Student: A phenylalanine sits between two glycines in a loop of this site. The target is an SMI1/KNR4 family (SUKH-1) protein from Actinomycetes, possibly a single domain of it, and the binder is a nanobody.

Target: MAARAAEYPGWRQLGWLPVAGDGFGNFYMLLIQGSLAGHVAFVEAISEPNEITYVAASNLWSFLRFLFEKELGAKGWPVDPTVVLAADPGLAHVPANPLPWTR

Starting nanobody: EVQLVESGGGLVQPGGSLRLSCAASGFNISSSYMSWVRQAPGKGLEWIGVIESNGEIFYNPSLKSLVTISRDNSKNTLYLQMNSLRAEDTATYYCARLLKGGGIFLFFGDAIWGQGTTVTVSS

Modelled complex:
Amino acid sequence: MAARAAEYPGWRQLGWLPVAGDGFGNFYMLLIQGSLAGHVAFVEAISEPNEITYVAASNLWSFLRFLFEKELGAKGWPVDPTVVLAADPGLAHVPANPLPWTR
Amino acid sequence: EVQLVESGGGLVQPGGSLRLSCAASGFNISSSYMSWVRQAPGKGLEWIGVIESNGEIFYNPSLKSLVTISRDNSKNTLYLQMNSLRAEDTATYYCARLLKGGGIFLFFGDAIWGQGTTVTVSS
């Protein structure tokens, strides 16, 4: 059942699997193809449904760890590069444009 | 067995109203994060809103004026009231029980989704 709800044709063609949301129309996507395969990206689906807003984690495990640490009171994810890169050094290989602290 | 079953979809004219129901079994919706999500043909998922276990309700801001989420804990049923319906509201509507961590709702793991009910808004 959840797989049918997650099967948006445009997102499937992009290789985006929605794995989480914030309750306000924004989604976290597991990227399953391309140079960033395995990464988790944030998408503002109301305004920019076919663009990655930023890459939030280099893998699903790191994404879940960030969420659990945040639930326990940790700060800095996803926008503080010192905190994020220390916990998820794989993000150092992501081009700067889709990283949340760049520009 | 944990199940969610949506009902109440159908054909409605523009400007009309419709109430969808989501009957839950195998768990109590009163202790759960329950959500409505829709998918229009050829589009991605659109989050409608979530009712948290404490009863607080949060809506997608672009839909807030059109929808009301409620629940009846004695019937273990979640509701979606939709008003002033437009053609772009044509979609399959799903209810879900979601997990929450770090302020984010997870769609996998112990998340449960219904099969959906289809709403068509057409003159």
């Amino acid at each position: 059942m959840a797989a049918r709800a997650a099967e948006y044709p445009g997102w499937r063609q992009l290789g985006w699997l929605p794995v989480a949301g914030d309750g306000f129309g924004n989604f976290y996507m597991l990227l399953i193809q391309g140079s960033l395969a395995g990464h988790v990206a944030f998408v503002e689906a109301i305004s920019e449904p076919n663009e990655i807003t930023y890459v939030a984690a280099s893998n699903l495990w790191s994404f879940l760890r960030f969420l659990f640490e945040k639930e326990l009171g940790a700060k800095g994810w996803p926008v503080d590069p010192t905190v994020v890169l220390a916990a998820d050094p794989g993000l150092a290989h992501v081009p700067a444009n889709p990283l949340p602290w760049t520009r | 067995e944990v199940q969610l079953v949506e009902s109440g979809g159908g054909l409605v004219q523009p400007g009309g109203s419709l109430r969808l129901s989501c009957a839950a079994s195998g768990f109590n919706i009163s202790s759960s994060y329950m959500s409505w999500v829709r998918q229009a043909p050829g589009k991605g998922l659109e989050w409608i809103g979530v009712i948290e276990s404490n009863g607080e309700i949060f809506y997608n801001p672009s839909l807030k004026s059109l929808v009301t989420i409620s629940r009846d804990n004695s019937k273990n049923t979640l509701y979606l009231q939709m008003n002033s319906l437009r053609a772009e509201d044509t979609a399959t509507y799903y209810c879900a029980r979601l997990l929450k961590g770090g302020g984010i709702f997870l769609f996998f793991g112990d998340a449960i989704w219904g099969q959906g009910t289809t709403v068509t808004v057409s003159s």

Tutor: Every structure and binding change here is computed by a model that assesses predicted interfaces, and none is measured. Numbering runs sequentially along each chain, without an antibody scheme.

Student: What happens with glutamate in place of Leu106, in the binder's CDR3 loop?

Tutor: The starting design has no reliable pose, so the leucine has no assignable partners. The modelled interaction gets weaker, and the start remains the parent sequence. The variant cannot be placed reliably either, so contacts offer no explanation.

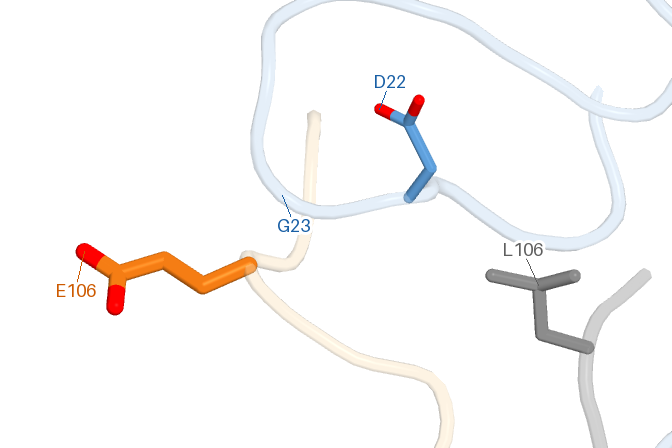
Glutamate (orange) in place of Leu106 (gray) near target Asp22 and Gly23 (blue), with the old binder laid onto the new pose. These views use one predicted model apiece and draw its polar contacts as dashes; the text goes by what most predictions agree on, which may be fewer bonds.

Student: What about leucine in place of Phe58 in CDR2, with tyrosine for Phe105 and isoleucine for Gly109 in CDR3?

Tutor: Together they are expected to enhance affinity, and this becomes the parent sequence. A credible pose appears: Leu58 lies against target Phe24, and Ile109 against the target's helical Leu64. Tyr105 rests on target Asp22 and Gly23 and forms a backbone-to-backbone hydrogen bond with Gly21. No swap can be credited alone.

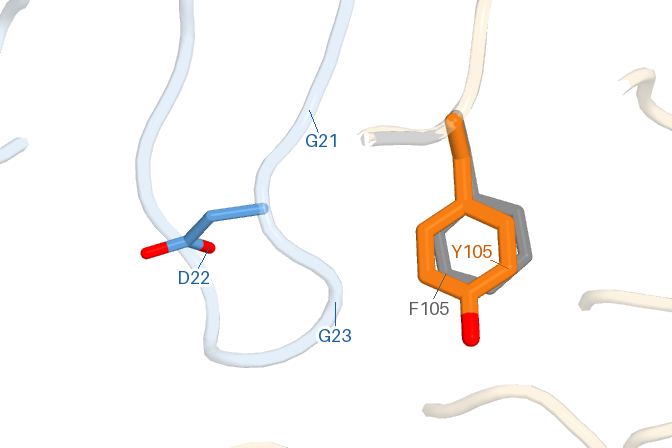
Tyrosine in place of Phe105, beside target Gly21, Asp22 and Gly23.

Student: Suppose glycine replaces Leu58, leucine replaces Gly102 and aspartate replaces Phe107.

Tutor: Leu58 touches target Phe24, while Gly102's backbone hydrogen-bonds to target Leu67, Lys70 and Glu71. Phe107 covers the target strand from Pro18 to Gly21, plus Phe27, and pairs its backbone with Val19. The modelled interaction gets far weaker, with no dependable pose. A charge on that nonpolar patch is a plausible cause.

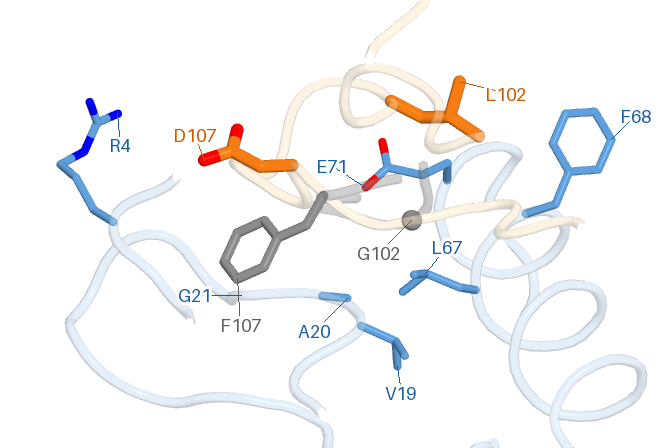
Aspartate for Phe107 and leucine for Gly102, with target Val19, Ala20, Leu67 and Glu71.

Student: And phenylalanine in place of Leu106, with leucine in place of Ile109?

Tutor: Both parent residues press against target Leu64. This pair is expected to reduce affinity sharply, and the pose becomes uncertain. Both swaps keep nonpolar chemistry, which suggests that shape matters along this helix.

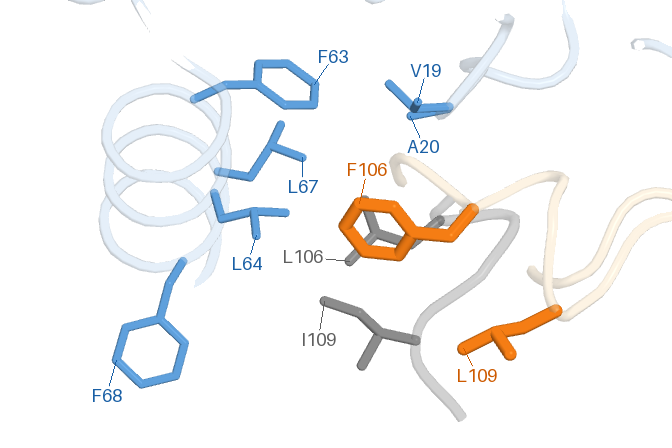
Phenylalanine for Leu106 and leucine for Ile109, near target Phe63, Leu64 and Leu67.

Student: How does leucine fare in place of Phe108?

Tutor: Phe108 spans Val19 on the target's strand and Leu60 and Leu64 on its helix. The swap makes the modelled interaction much weaker. No convincing pose remains; perhaps leucine cannot fill the space as a flat ring does.

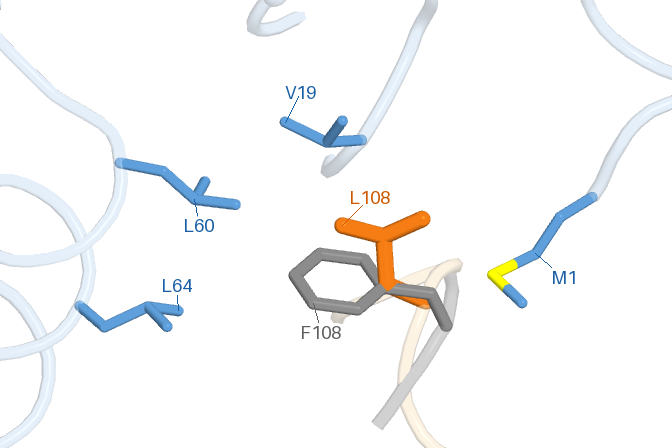
Leucine in place of Phe108, among target Val19, Leu60 and Leu64.

Student: What of valine in place of Ile104, with leucine in place of Phe107?

Tutor: Ile104 contacts target Asp22, Tyr28 and Leu67, and Phe107 lies over the strand around Val19. Expected affinity drops steeply, and the binder has no settled placement. Both side chains shrink, so this variant alone cannot say which loss matters.

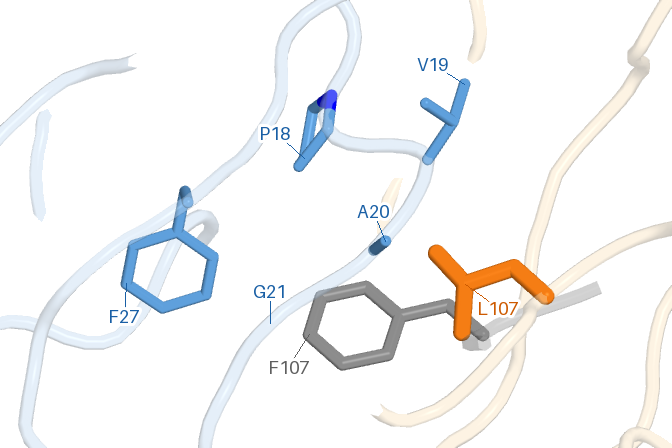
Leucine in place of Phe107, over target Pro18 to Gly21 and Phe27.

Student: And phenylalanine alone in place of Ile109?

Tutor: Ile109 leans on target Leu64. With the ring, the modelled interaction is far weaker and the pose is unreliable. The space beside the helix may be too tight for it.

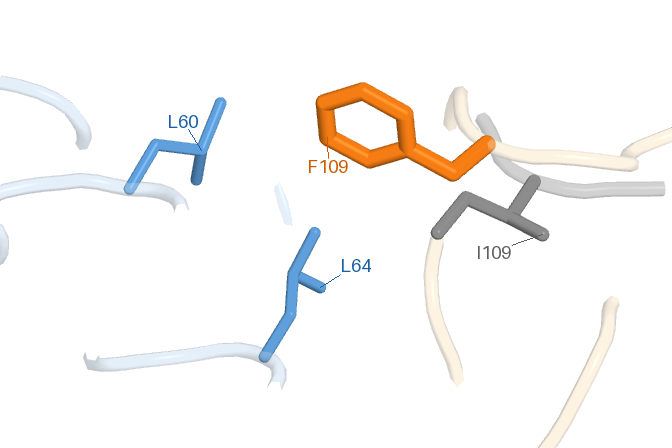
Phenylalanine in place of Ile109, near target Leu60 and Leu64.

Student: What follows from histidine in place of Tyr105 and isoleucine in place of Leu106?

Tutor: Tyr105 runs along target Gly21 to Gly23, and Leu106 meets target Leu64. A large reduction in affinity is predicted, without a trustworthy pose. Either the smaller ring or isoleucine's branching near the backbone could spoil the fit.

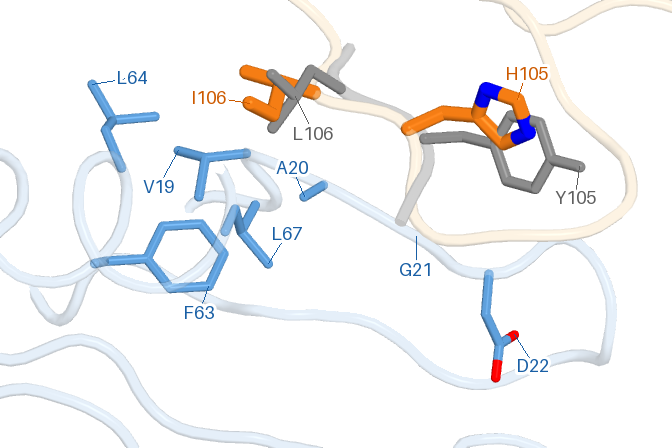
Isoleucine for Leu106 and histidine for Tyr105, with target Gly21, Asp22 and Leu64.

Student: Consider glutamine in place of Leu58, with valine in place of Ile104.

Tutor: Leu58 sits against target Phe24, and Ile104 against target Asp22, Tyr28 and Leu67. The modelled interaction gets stronger, so both swaps enter the parent sequence. Gln58 still meets Phe24, and Val104 keeps Tyr28 and Leu67 but leaves Asp22. Binder Gly102 loses its bond to target Lys70. These contacts don't explain the gain, but valine's acceptance here points to leucine at 107 as the earlier problem.

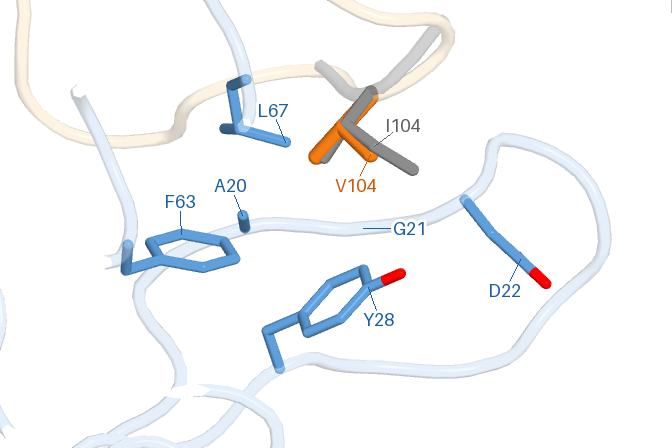
Valine in place of Ile104, near target Asp22, Tyr28 and Leu67.

Student: What does tryptophan do in place of Phe108?

Tutor: The phenylalanine bridges target Val19, Leu60 and Leu64. Replacing it is expected to reduce affinity greatly. Trp108 touches target Leu17 and Val19 and hydrogen-bonds to Pro18's backbone, but leaves both helix leucines, while binder Trp113 loses target Met1. The larger ring may displace its surroundings.

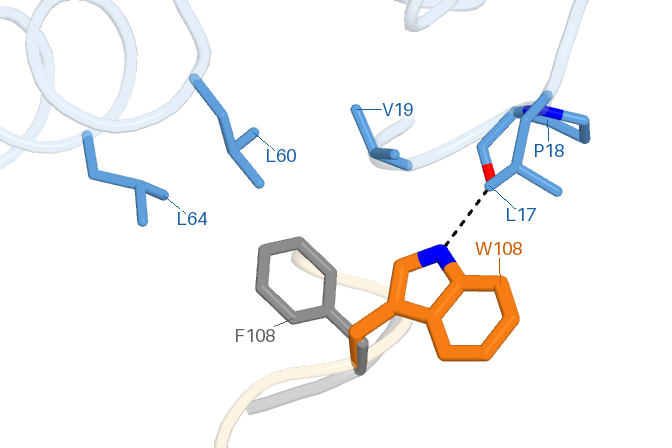
Tryptophan in place of Phe108, with target Leu17, Pro18, Val19, Leu60 and Leu64.

Student: How about histidine for Gly102, aspartate for Leu106 and tyrosine for Phe107?

Tutor: In this parent, Gly102 bonds to target Leu67 and Glu71, Leu106 touches target Leu64 and Leu67, and Phe107 covers the strand. The modelled interaction becomes much weaker, and no clear pose emerges. Polar groups on nonpolar surfaces are probably costly, though the effects cannot be separated.

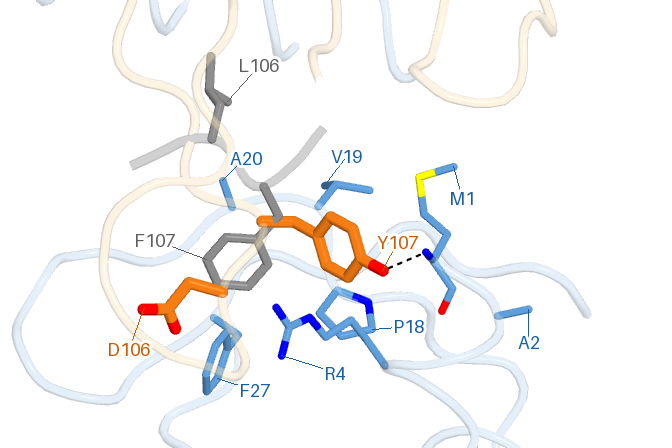
Tyrosine for Phe107 and aspartate for Leu106, near target Pro18, Val19 and Phe27.

Student: And leucine in place of Gly101?

Tutor: The glycine only grazes target Leu67 and Glu71. Leucine is expected to enhance affinity and joins the parent sequence. It nestles against target Leu67, Phe68 and Glu71, although binder Pro61 loses target Ile46. Covering more of the helix with a nonpolar side chain likely accounts for the gain.

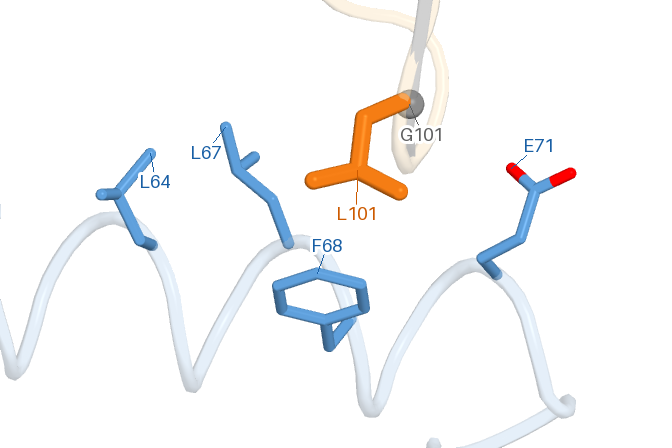
Leucine in place of Gly101, beside target Leu67, Phe68 and Glu71.

Student: Next door, what about tyrosine in place of Gly102?

Tutor: Gly102 now has just its backbone bond to target Glu71. The modelled interaction gets weaker. Tyr102 keeps that bond and reaches target Lys70, and binder Pro61 regains Ile46, but Leu101 loses its contact with Glu71. A side chain here may disturb the loop's shape.

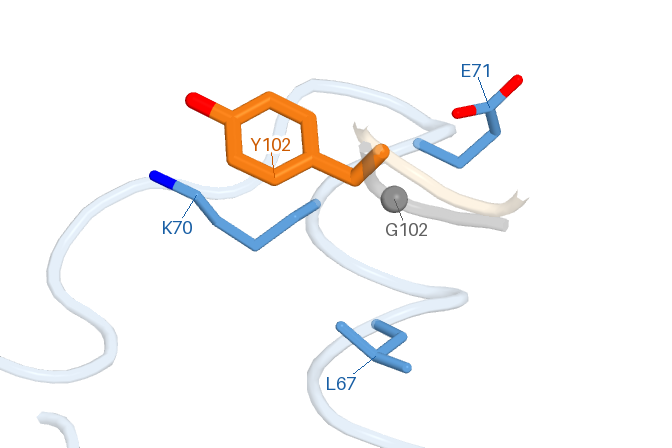
Tyrosine in place of Gly102, by target Leu67, Lys70 and Glu71.

Student: What if histidine stands in place of Phe108?

Tutor: The parent ring still touches target Val19, Leu60 and Leu64. Predicted affinity is essentially unchanged, and the parent keeps phenylalanine. His108 contacts target Ala2 and Val19 and hydrogen-bonds to Pro18's backbone, perhaps offsetting the lost helix contacts. Given the leucine and tryptophan results, a flat ring of modest size seems to be what fits.

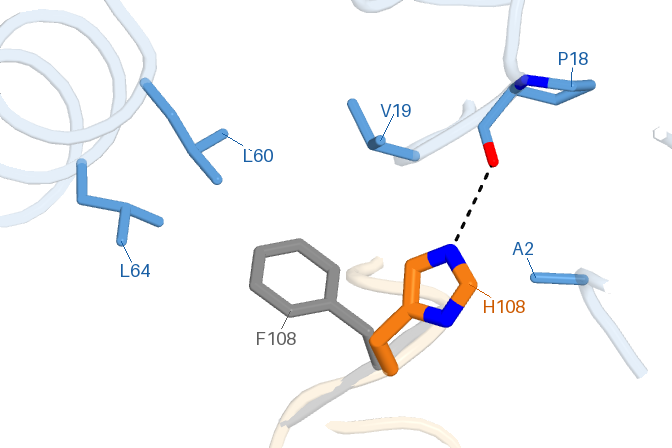
Histidine in place of Phe108, with target Ala2, Pro18, Val19, Leu60 and Leu64.

Student: And aspartate in place of Gly102?

Tutor: Again the glycine offers only its backbone bond to target Glu71. This swap is expected to reduce affinity. Asp102 retains the bond and adds a salt bridge to target Lys70, while binder Trp113 loses target Met1. As with tyrosine, a new contact doesn't pay, possibly because the loop needs glycine's backbone freedom.

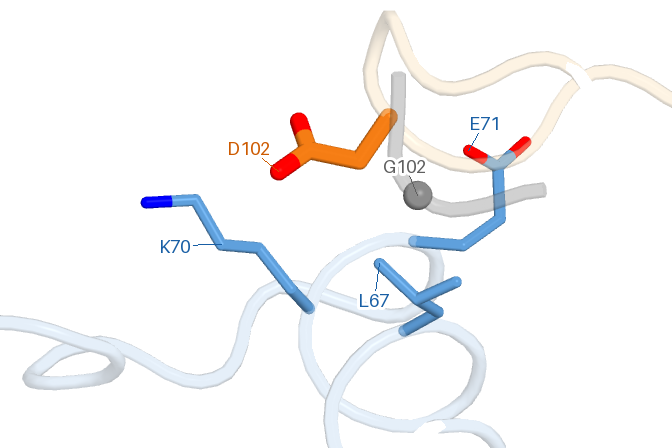
Aspartate in place of Gly102, by target Leu67, Lys70 and Glu71.

Student: How does aspartate in place of Leu106 combine with tryptophan in place of Ile109?

Tutor: Both existing side chains rest on target Leu64. The modelled interaction gets far weaker, leaving the pose in doubt. Charge at 106 and bulk at 109 each echo earlier losses, so both may contribute.

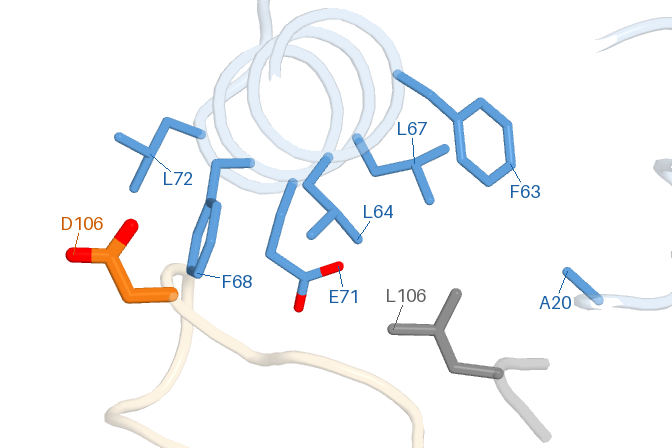
Aspartate in place of Leu106 near target Phe63, Leu64 and Leu67, with the variant laid onto the parent's pose.

Student: What about histidine in place of Tyr105, with phenylalanine in place of Leu106?

Tutor: Tyr105 follows the target loop at Asp22 and Gly23, and Leu106 adjoins target Leu64. Affinity is expected to fall markedly, and no firm pose results. Each swap has appeared in another losing pair, but neither appears alone.

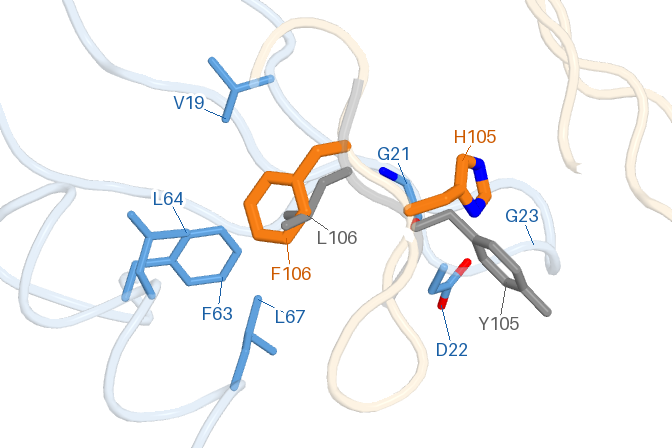
Phenylalanine for Leu106 and histidine for Tyr105, near target Asp22, Gly23 and Leu64.

Student: And isoleucine for Leu101, leucine for Gly102 and isoleucine for Tyr105?

Tutor: Leu101 covers target Leu67, Phe68 and Glu71, Gly102 bonds to that glutamate, and Tyr105 lines the target loop. The result is a much weaker modelled interaction, with no reliable placement. Losing the glycine probably hurts, and either isoleucine may add to the cost.

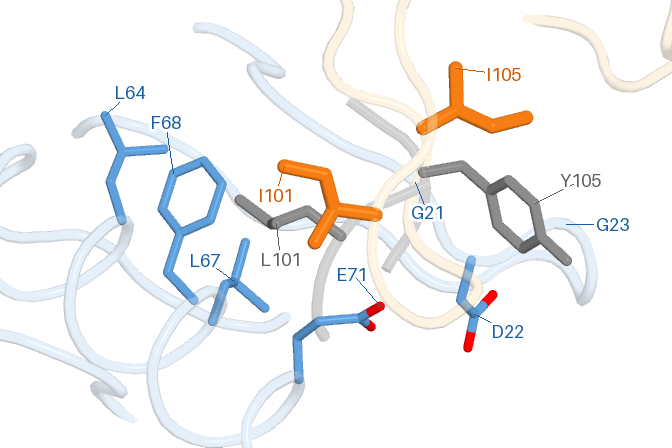
Isoleucines in place of Leu101 and Tyr105, with target Asp22, Gly23, Leu67 and Phe68.

Student: Which sequence ranks highest overall?

Tutor: The one carrying Gln58, Leu101, Val104, Tyr105 and Ile109. Its modelled interaction is far stronger than the start's, and its interface is predicted with confidence.

Final nanobody: EVQLVESGGGLVQPGGSLRLSCAASGFNISSSYMSWVRQAPGKGLEWIGVIESNGEIQYNPSLKSLVTISRDNSKNTLYLQMNSLRAEDTATYYCARLLKLGGVYLFFIDAIWGQGTTVTVSS

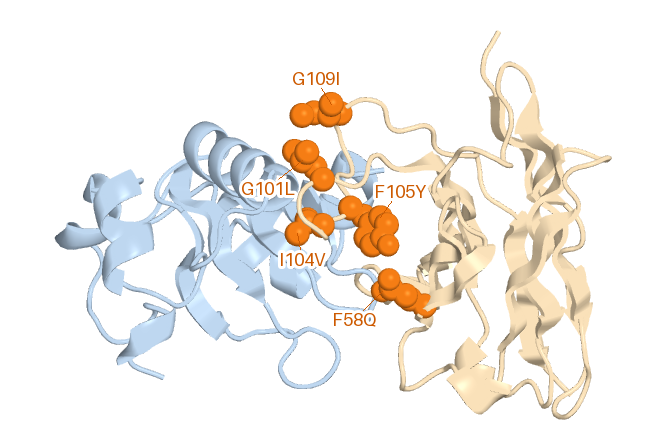
The final complex, with the target pale blue, the binder pale orange and side chains that differ from the start as orange spheres.

Student: So what does this target want from a binder?

Tutor: The predictions favor a closely fitted, largely nonpolar CDR3. Leu101, Val104, Leu106 and Ile109 supply aliphatic side chains for the target helix around Leu64 and Leu67. Phe107 covers the strand and Tyr105 the adjoining loop, each adding a backbone hydrogen bond. Position 108 suits a modest ring, phenylalanine or histidine, and 102 suits glycine.

Outside CDR3, Gln58 meets the target's glycine-flanked Phe24. Framework Leu45 and Trp47 lie against target Phe27, and Tyr94 and Trp113 against target Met1, though no swap tests them.

The predictions argue against charge at 106, leucine or tryptophan at 108, a bulky ring at 109 and side chains at 102, even one that makes a salt bridge. Replacing Phe107 or Tyr105 also looks unfavorable, although that evidence comes only from combined swaps.